User: The target is a DUF424 domain-containing protein from the TACK group: MSDDGFIARTIRYEGNLMVNICDEELLGKTVKDGALEMHISADYFGGENVNSEEALELIRRSQIVNLAGTRIVERTLEAKLASPLAVKKINSTFFLMIYKFNG

The starting antibody Fv, numbered sequentially along each chain, is: VH: EVKLLESGGGLVQPGGSLKLSCAASGFTSKYTYENWVRQAPGKGLEWIGEIDDDSSFINYTPSLKDKFIISRDNAKNTLYLQMIKVRSEDTALYYCVRFGSPLDPKSSWGQGTLVTVSA VL: QAVVTQESALTTSPGETVTLTCRSSTGPIDLLPNVNWVQEKPDHLFTGLIGGTSNRVPGVPARFSGSLIGDKAALTITGAQTEDEAIYFCALVGVQHLVFGGGTKLTVL

Folding the sequences together gives this model.
């Protein structure tokens, strides 16, 4: 099984690029922690199959980034594109949101 | 064990500048970023910003972005906080901090260095 | 801009279990980012207790634990000691940057 497979969905809105990326094995799955659920839906994350380098380039280009999965989150941190402090965890799955707005 | 020690605090006049240092020692993971935090007299804690291990990622509280410059010198294992055009509101204890994350839960705090902004 | 809310004060007795809570204005507890708990003792001595929401910092007494309860993050002290009298802060990333709660003053009588 490849550690290099991700699903990416890009969205353009009013001149901004947004990307939602998940680990490919998570698409369509529900992550649960007790009574709490997060569904990694195809409506938000469904898109192109991409490898790690393509995913990282999409993250660099996008103003808003939504990441679901331990593999994509770790790759993003290794590339120095976000802070470990912003990582969210539900059960054993990491999530990360990046906003790139100048103040 | 991780040890953090701040220095360089003192009395500074409004409009002046001051550069704080933090000596950092001990083992850390690649996911352990360095942070600056302050506490004004009688107030809560305020996060100033963070820096990664090679200065590739630096992030600030937006309202503080033009007041402070975070940097590091890895040859000296030292973090810096440059204070610019200080005002009386910048009087506080200043701490360097390592916070825990889901990837590395270890955290540590220095003892703080006092900056007093007074005419 | 996120607001992080904590109880302003709680009182307990030695040997009792007490739970301090922390919530963010930006979303339900299942979306809370990494939560850190920090203890402040006199004279402004800060000690990290919990990182990653539930992981005890090495060297922190086992009576301290972190968890999620309902829509909040929680710090539980199981069998409180008199030396646990302190101010406790939680910290988390609201949108893009770390935000502290206002702190909970714990009194142990």
């Amino acid at each position: 099984m490849s550690d290099d497979g991700f699903i990416a969905r890009t969205i353009r809105y009013e001149g901004n690029l947004m990307v939602n990326i998940c680990d490919e094995e998570l698409l369509g799955k529900t992550v649960k922690d007790g009574a709490l659920e997060m569904h990694i839906s195809a409506d938000y994350f469904g898109g192109e199959n991409v490898n790690s380098e393509e995913a990282l380039e999409l993250i660099r280009r996008s103003q808003i980034v939504n990441l679901a999965g331990t593999r994509i989150v770790e790759r993003t941190l290794e590339a120095k594109l976000a802070s470990p402090l912003a990582v969210k965890k539900i059960n054993s799955t990491f999530f990360l949101m990046i906003y790139k707005f100048n103040g | 064990e991780v040890k953090l020690l701040e220095s360089g605090g003192g009395l500074v006049q409004p409009g002046g500048s001051l550069k704080l240092s933090c000596a950092a020692s001990g083992f850390t993971s690649k996911y352990t970023y360095e942070n600056w935090v302050r506490q004004a007299p009688g107030k809560g804690l305020e996060w100033i910003g963070e820096i990664d291990d090679d200065s590739s990622f630096i992030n600030y509280t937006p309202s503080l972005k033009d007041k402070f410059i975070i940097s590091r010198d890895n040859a000296k294992n030292t973090l810096y906080l440059q204070m610019i055009k200080v005002r009386s509101e910048d009087t506080a204890l200043y701490y360097c901090v390592r916070f825990g994350s889901p990837l590395d839960p270890k955290s540590s705090w220095g003892q703080g260095t006092l900056v007093t902004v007074s005419a | 801009q996120a607001v992080v809310t904590q109880e302003s004060a709680l009182t307990t007795s030695p040997g009792e279990t007490v739970t301090l809570t922390c919530r963010s204005s930006t979303g339900p507890i299942d979306l809370l980012p990494n939560v850190n708990w920090v203890q402040e003792k006199p004279d402004h001595l800060f000690t990290g207790l919990i990182g990653g929401t539930s992981n005890r910092v090495p060297g922190v007494p086992a009576r301290f634990s972190g968890s999620l309860i309902g829509d909040k993050a929680a710090l539980t002290i199981t069998g409180a000691q008199t030396e646990d009298e302190a101010i406790y802060f939680c910290a988390l990333v609201g949108v893009q940057h770390l935000v502290f709660g206002g702190g909970t003053k714990l009194t142990v009588l």

Advisor: All structures and binding effects here are computed predictions, not laboratory measurements.

User: Would heavy Y33E/D53E with light L32I be preferred over the starting design, our reference?

Advisor: No, it is predicted to bind far worse. In the reference, heavy Y33 hydrogen-bonds to the target's A82 backbone and rests against S83 and P84, heavy D53 salt-bridges target K80, and light L32 grazes target K88. The candidate has no reliable pose, but trading that ring for a charge may be costly.

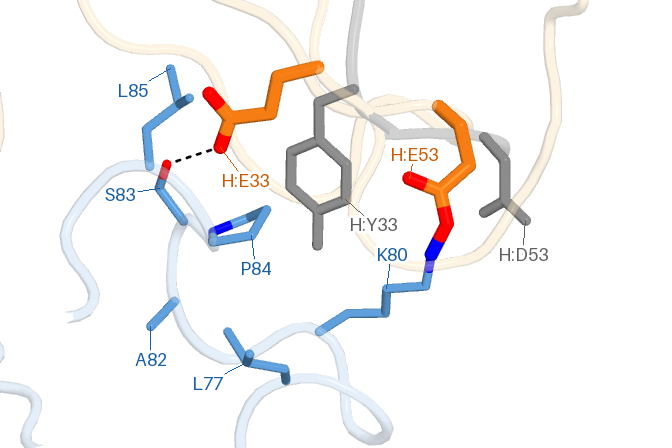
Heavy Y33E/D53E near target K80 and A82–P84, with old side chains gray, new ones orange and target residues blue. These views use one predicted model apiece and draw its polar contacts as dashes; some don't hold up in repeat predictions, and the text doesn't count them.

User: Is heavy F57Y with light L31F/P33N a gain or a loss?

Advisor: A predicted loss. Heavy Y57 keeps the contacts with target L81–S83 and adds K80, light F31 settles against target L36 and M38, and light N33 only brushes target K88. Removing proline may loosen CDR-L1, but the contacts offer no clear explanation.

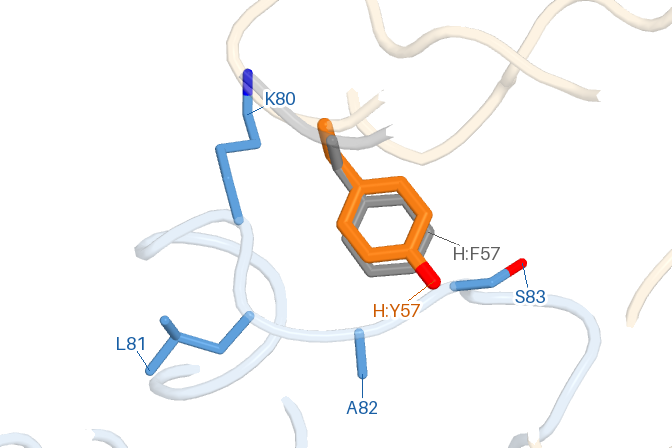
Heavy F57Y beside target K80–S83.

User: Tighter or looser after heavy D53P/S101N/P102V?

Advisor: Looser, in the prediction. Heavy N101 adds target L85, and heavy V102 retains proline's partners. Heavy P53, however, cannot salt-bridge target K80, and heavy Y33 loses its hydrogen bond; these losses plausibly matter more.

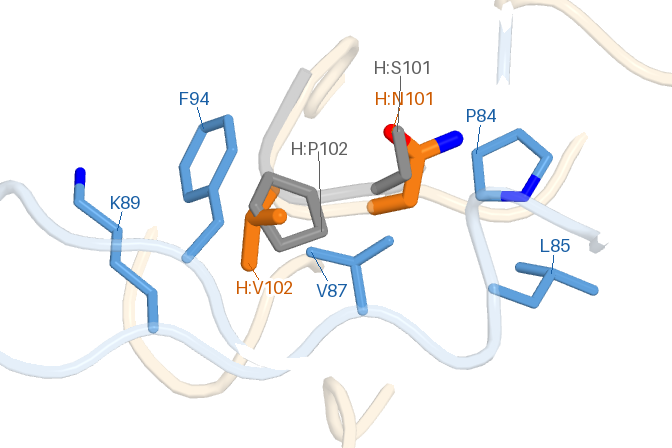
Heavy S101N/P102V near target P84, L85, V87, K89 and F94.

User: Claim: heavy S56L/S101P binds better than the reference. Agree?

Advisor: Disagree; predicted binding is much worse, with no dependable pose. The heavy serines sit against target K80 and P84, respectively. Leucine might crowd CDR-H2, or a proline next to heavy P102 might distort CDR-H3.

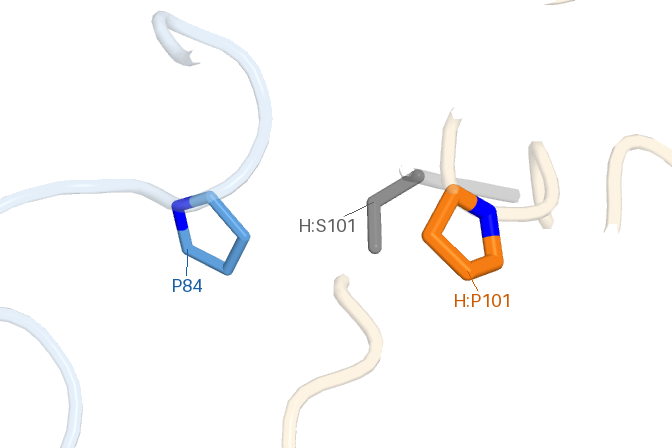
Heavy S101P beside target P84.

User: Evaluate heavy D54E with light N34H: better, worse or equivalent?

Advisor: A worse binder, as modelled. Heavy E54 still touches target K80 but loses the salt bridge. Light 34, previously in faint contact, hydrogen-bonds to the target's L85 backbone and meets A86, which light V93 leaves. Histidine may be displacing a useful neighbor.

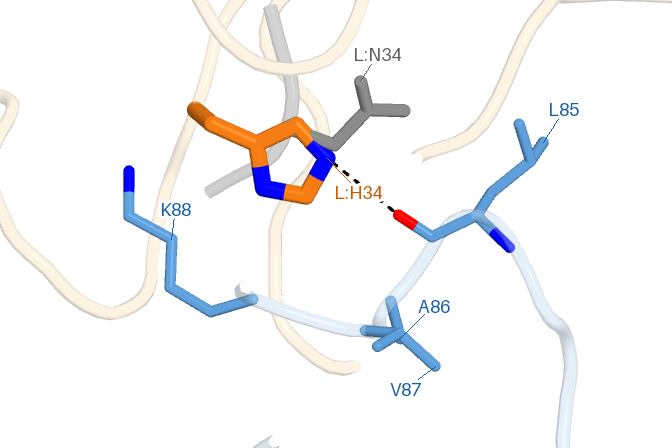
Light N34H near target L85–K88, with the old binder overlaid on the new pose.

User: Would light D30T/L32W/P33N be preferred over the reference?

Advisor: No, the reference is predicted to bind better. Light T30 gives up a faint contact with target L36, while light W32 gains target M38, F95 and M97. Both candidates with light P33N pull heavy P102 off target V87, suggesting an unhelpful shift.

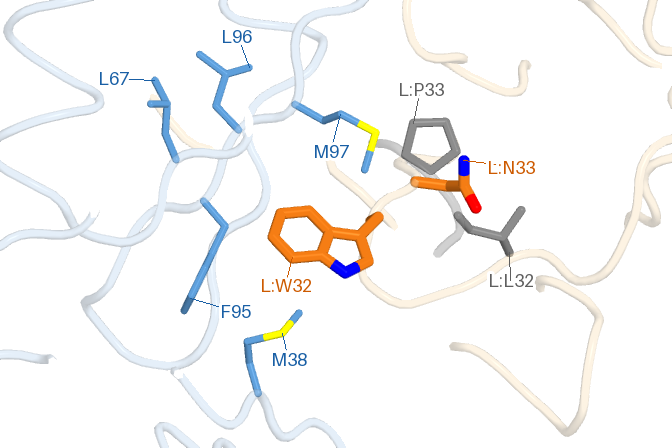
Light L32W/P33N near target M38, F95 and M97, with the old binder overlaid on the new pose.

User: Is heavy D54E with light V95N a gain or a loss?

Advisor: A predicted gain, making this the reference. Heavy 54 again loses its salt bridge to target K80, so that bridge seems dispensable. Light 95 moves from target Y99 to graze N102 and G103. A polar side chain may suit the target's tail, though these sparse contacts hardly explain the improvement.

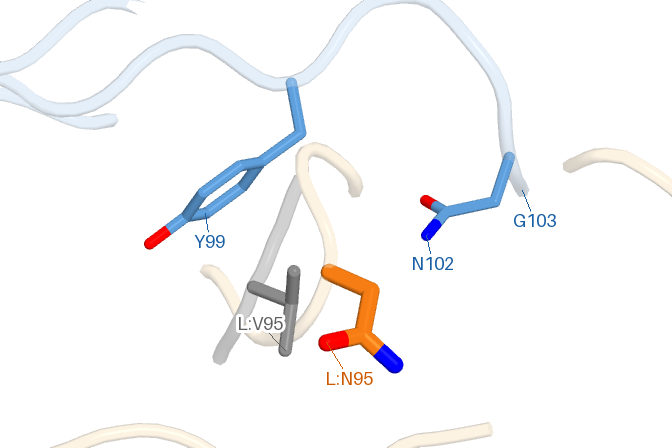
Light V95N near target Y99, N102 and G103.

User: Tighter or looser after heavy E54Q/F99Y?

Advisor: Predicted to be looser. Heavy Q54 drifts from target K80, while heavy Y99 keeps target L85. Light L32, which in this reference has a backbone hydrogen bond to target K89, loses it. The missing charge or a hydroxyl beside leucine could be responsible.

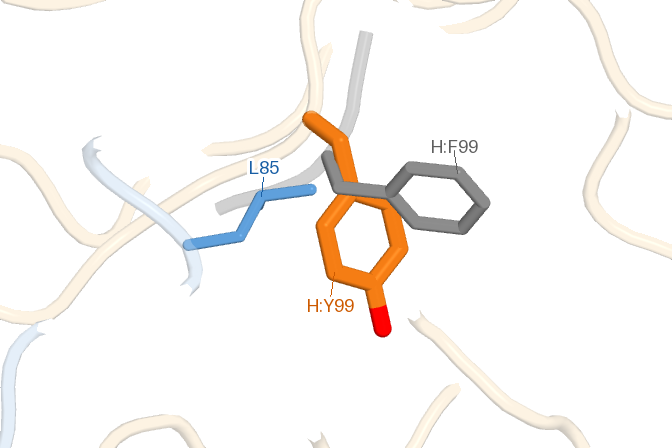
Heavy F99Y beside target L85.

User: Claim: heavy D52F with light L32S improves binding. Agree?

Advisor: Disagree; the prediction is far worse and yields no trustworthy pose. Phenylalanine cannot replace heavy D52's salt bridge to target K80, and serine offers less surface than light L32 for target L36 and K89. Either could hurt.

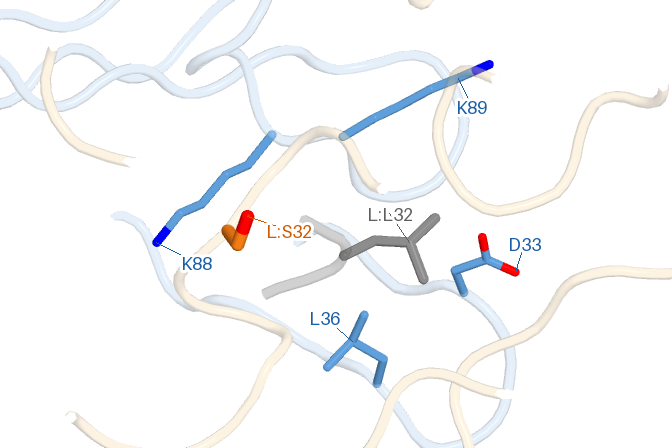
Light L32S near target L36, K88 and K89, overlaid on the earlier design's pose.

User: Evaluate heavy Y33F/F57M: better, worse or equivalent?

Advisor: Much worse, by prediction, and the pose is uncertain. Heavy 33 loses the hydroxyl available to bond with the target's A82 backbone, and heavy 57 loses the ring covering target K80–S83. Both mutations may undermine the hold on one loop.

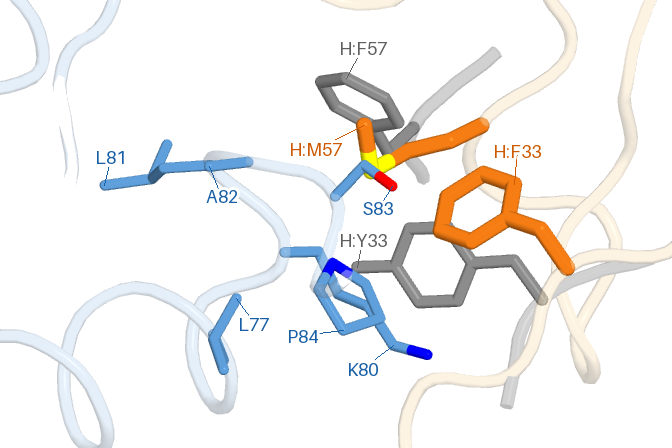
Heavy Y33F/F57M around target K80–P84.

User: Would heavy Y31W/Y33W/F57S be preferred over the reference?

Advisor: No, predicted binding falls sharply, without a reliable pose. Heavy Y31 lies against target L77 and P84, and heavy Y33 and F57 flank the same loop. Tryptophans could crowd it, while serine could leave it uncovered.

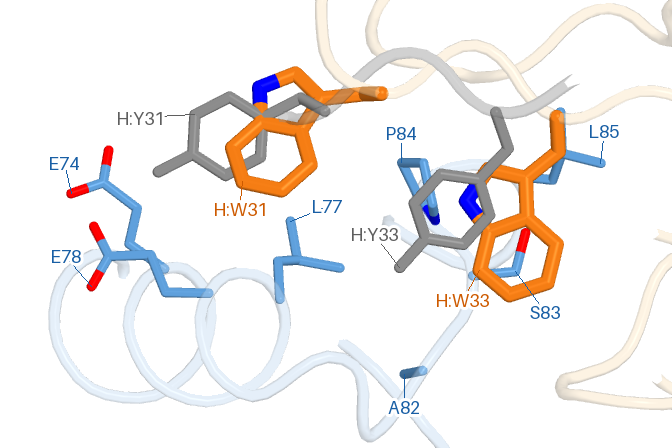
Heavy Y31W/Y33W near target L77, E78 and A82–P84.

User: Is heavy Y31W/P102V with light G94Y a gain or a loss?

Advisor: A predicted gain, and the new reference. Heavy W31 keeps target L77 and P84 and adds E78, while heavy V102 preserves contact with target V87, K89 and F94. Light 94 makes no lasting contact before or after, but neighboring light N95 now hydrogen-bonds to the target's Y99 backbone. Broader packing or a reshaped CDR-L3 could help; no mutation is isolated.

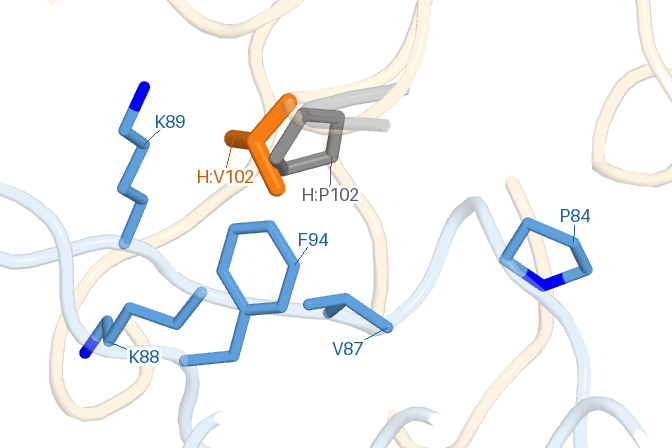
Heavy P102V near target V87, K89 and F94.

User: Tighter or looser after heavy W31Y/S101F?

Advisor: Neither, in the prediction, so the reference stays. Heavy Y31 keeps tryptophan's partners and hydrogen-bonds to target E78. Heavy F101 presses on target P84 and L85, which serine only skims, but heavy L103 leaves P84. These changes may cancel.

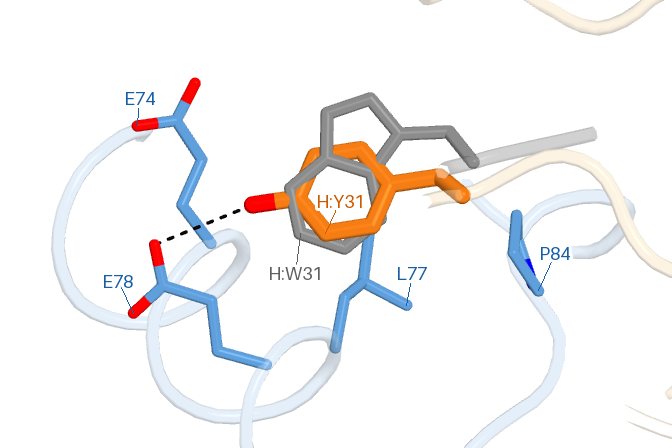
Heavy W31Y near target L77, E78 and P84.

User: Claim: heavy L103W with light D30G binds better. Agree?

Advisor: Disagree; it is predicted to bind worse. Heavy W103 keeps target P84, V87 and F94 and adds L77, while light 30 has no stable contact either way. The contacts do not explain this; tryptophan may fit awkwardly, or glycine may loosen CDR-L1.

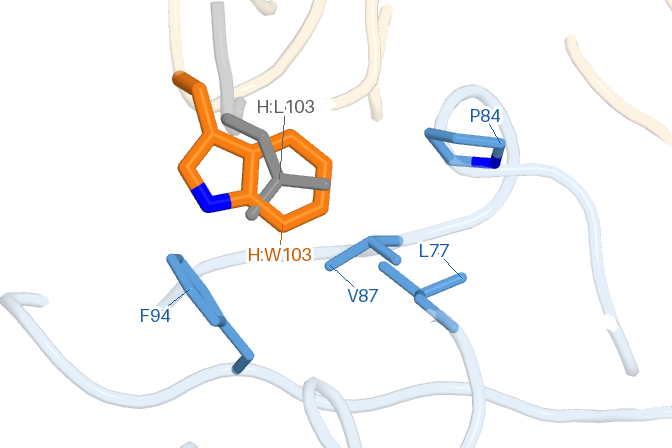
Heavy L103W among target L77, P84, V87 and F94.

User: Evaluate heavy N59H/S101W: better, worse or equivalent?

Advisor: Far worse, as modelled. Heavy 59 stays clear of the target. Heavy W101 reaches well beyond serine, onto target L77, P84 and F94, while heavy L103 loses target P84 and V87. Tryptophan seemingly competes for the leucine's space.

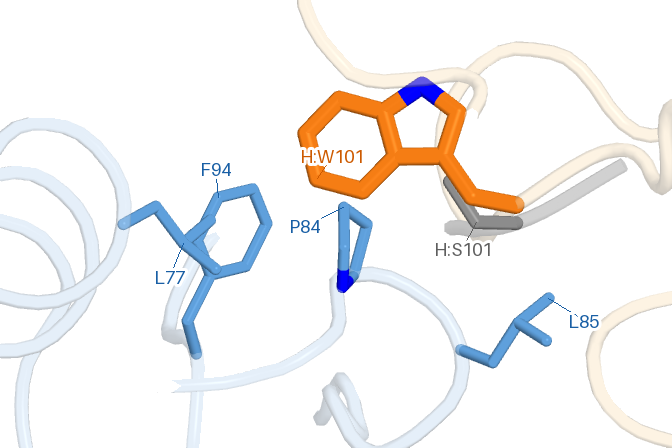
Heavy S101W near target L77, P84, L85 and F94.

User: Which design is best overall, and what does this target want?

Advisor: The best predicted binder carries heavy Y31W/D54E/P102V and light G94Y/V95N, and its modelled interface is confident: VH: EVKLLESGGGLVQPGGSLKLSCAASGFTSKWTYENWVRQAPGKGLEWIGEIDDESSFINYTPSLKDKFIISRDNAKNTLYLQMIKVRSEDTALYYCVRFGSVLDPKSSWGQGTLVTVSA VL: QAVVTQESALTTSPGETVTLTCRSSTGPIDLLPNVNWVQEKPDHLFTGLIGGTSNRVPGVPARFSGSLIGDKAALTITGAQTEDEAIYFCALVYNQHLVFGGGTKLTVL

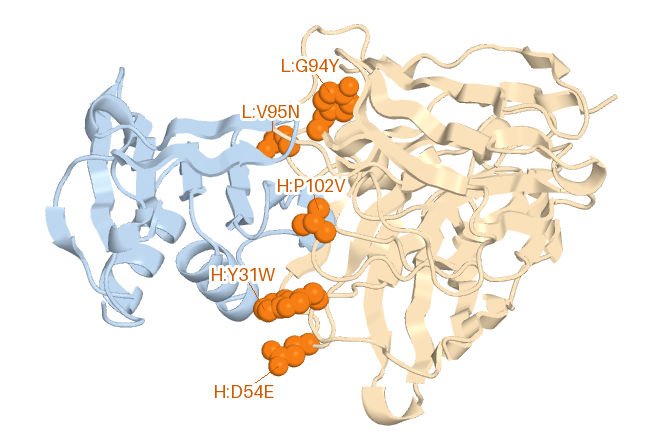
The final complex, with the target pale blue, the binder pale orange and mutated side chains as orange spheres.

The predictions favor aromatics around the target's L77–P84 stretch: tryptophan or tyrosine at heavy 31, tyrosine at heavy 33 and phenylalanine at heavy 57. They retain complementary charges, with heavy D52 and D53 facing target K80 and heavy K30 facing target E78, while heavy 54 needs no salt bridge. The target's V87 and F94 suit moderately sized hydrophobic residues, such as heavy V102 and L103.

On the light chain, the favored design uses L31 and L32 against target M38 and L36, V93 against target L85 and A86, and polar N34, N95 and Q96 to bond with the target's backbone.

The predictions discourage replacing heavy Y33, F57, D52, D53 or light P33, and placing tryptophan at heavy 101 or 103. Those mutations all come in combinations, so individual blame is uncertain, but extra contacts alone do not ensure better predicted binding.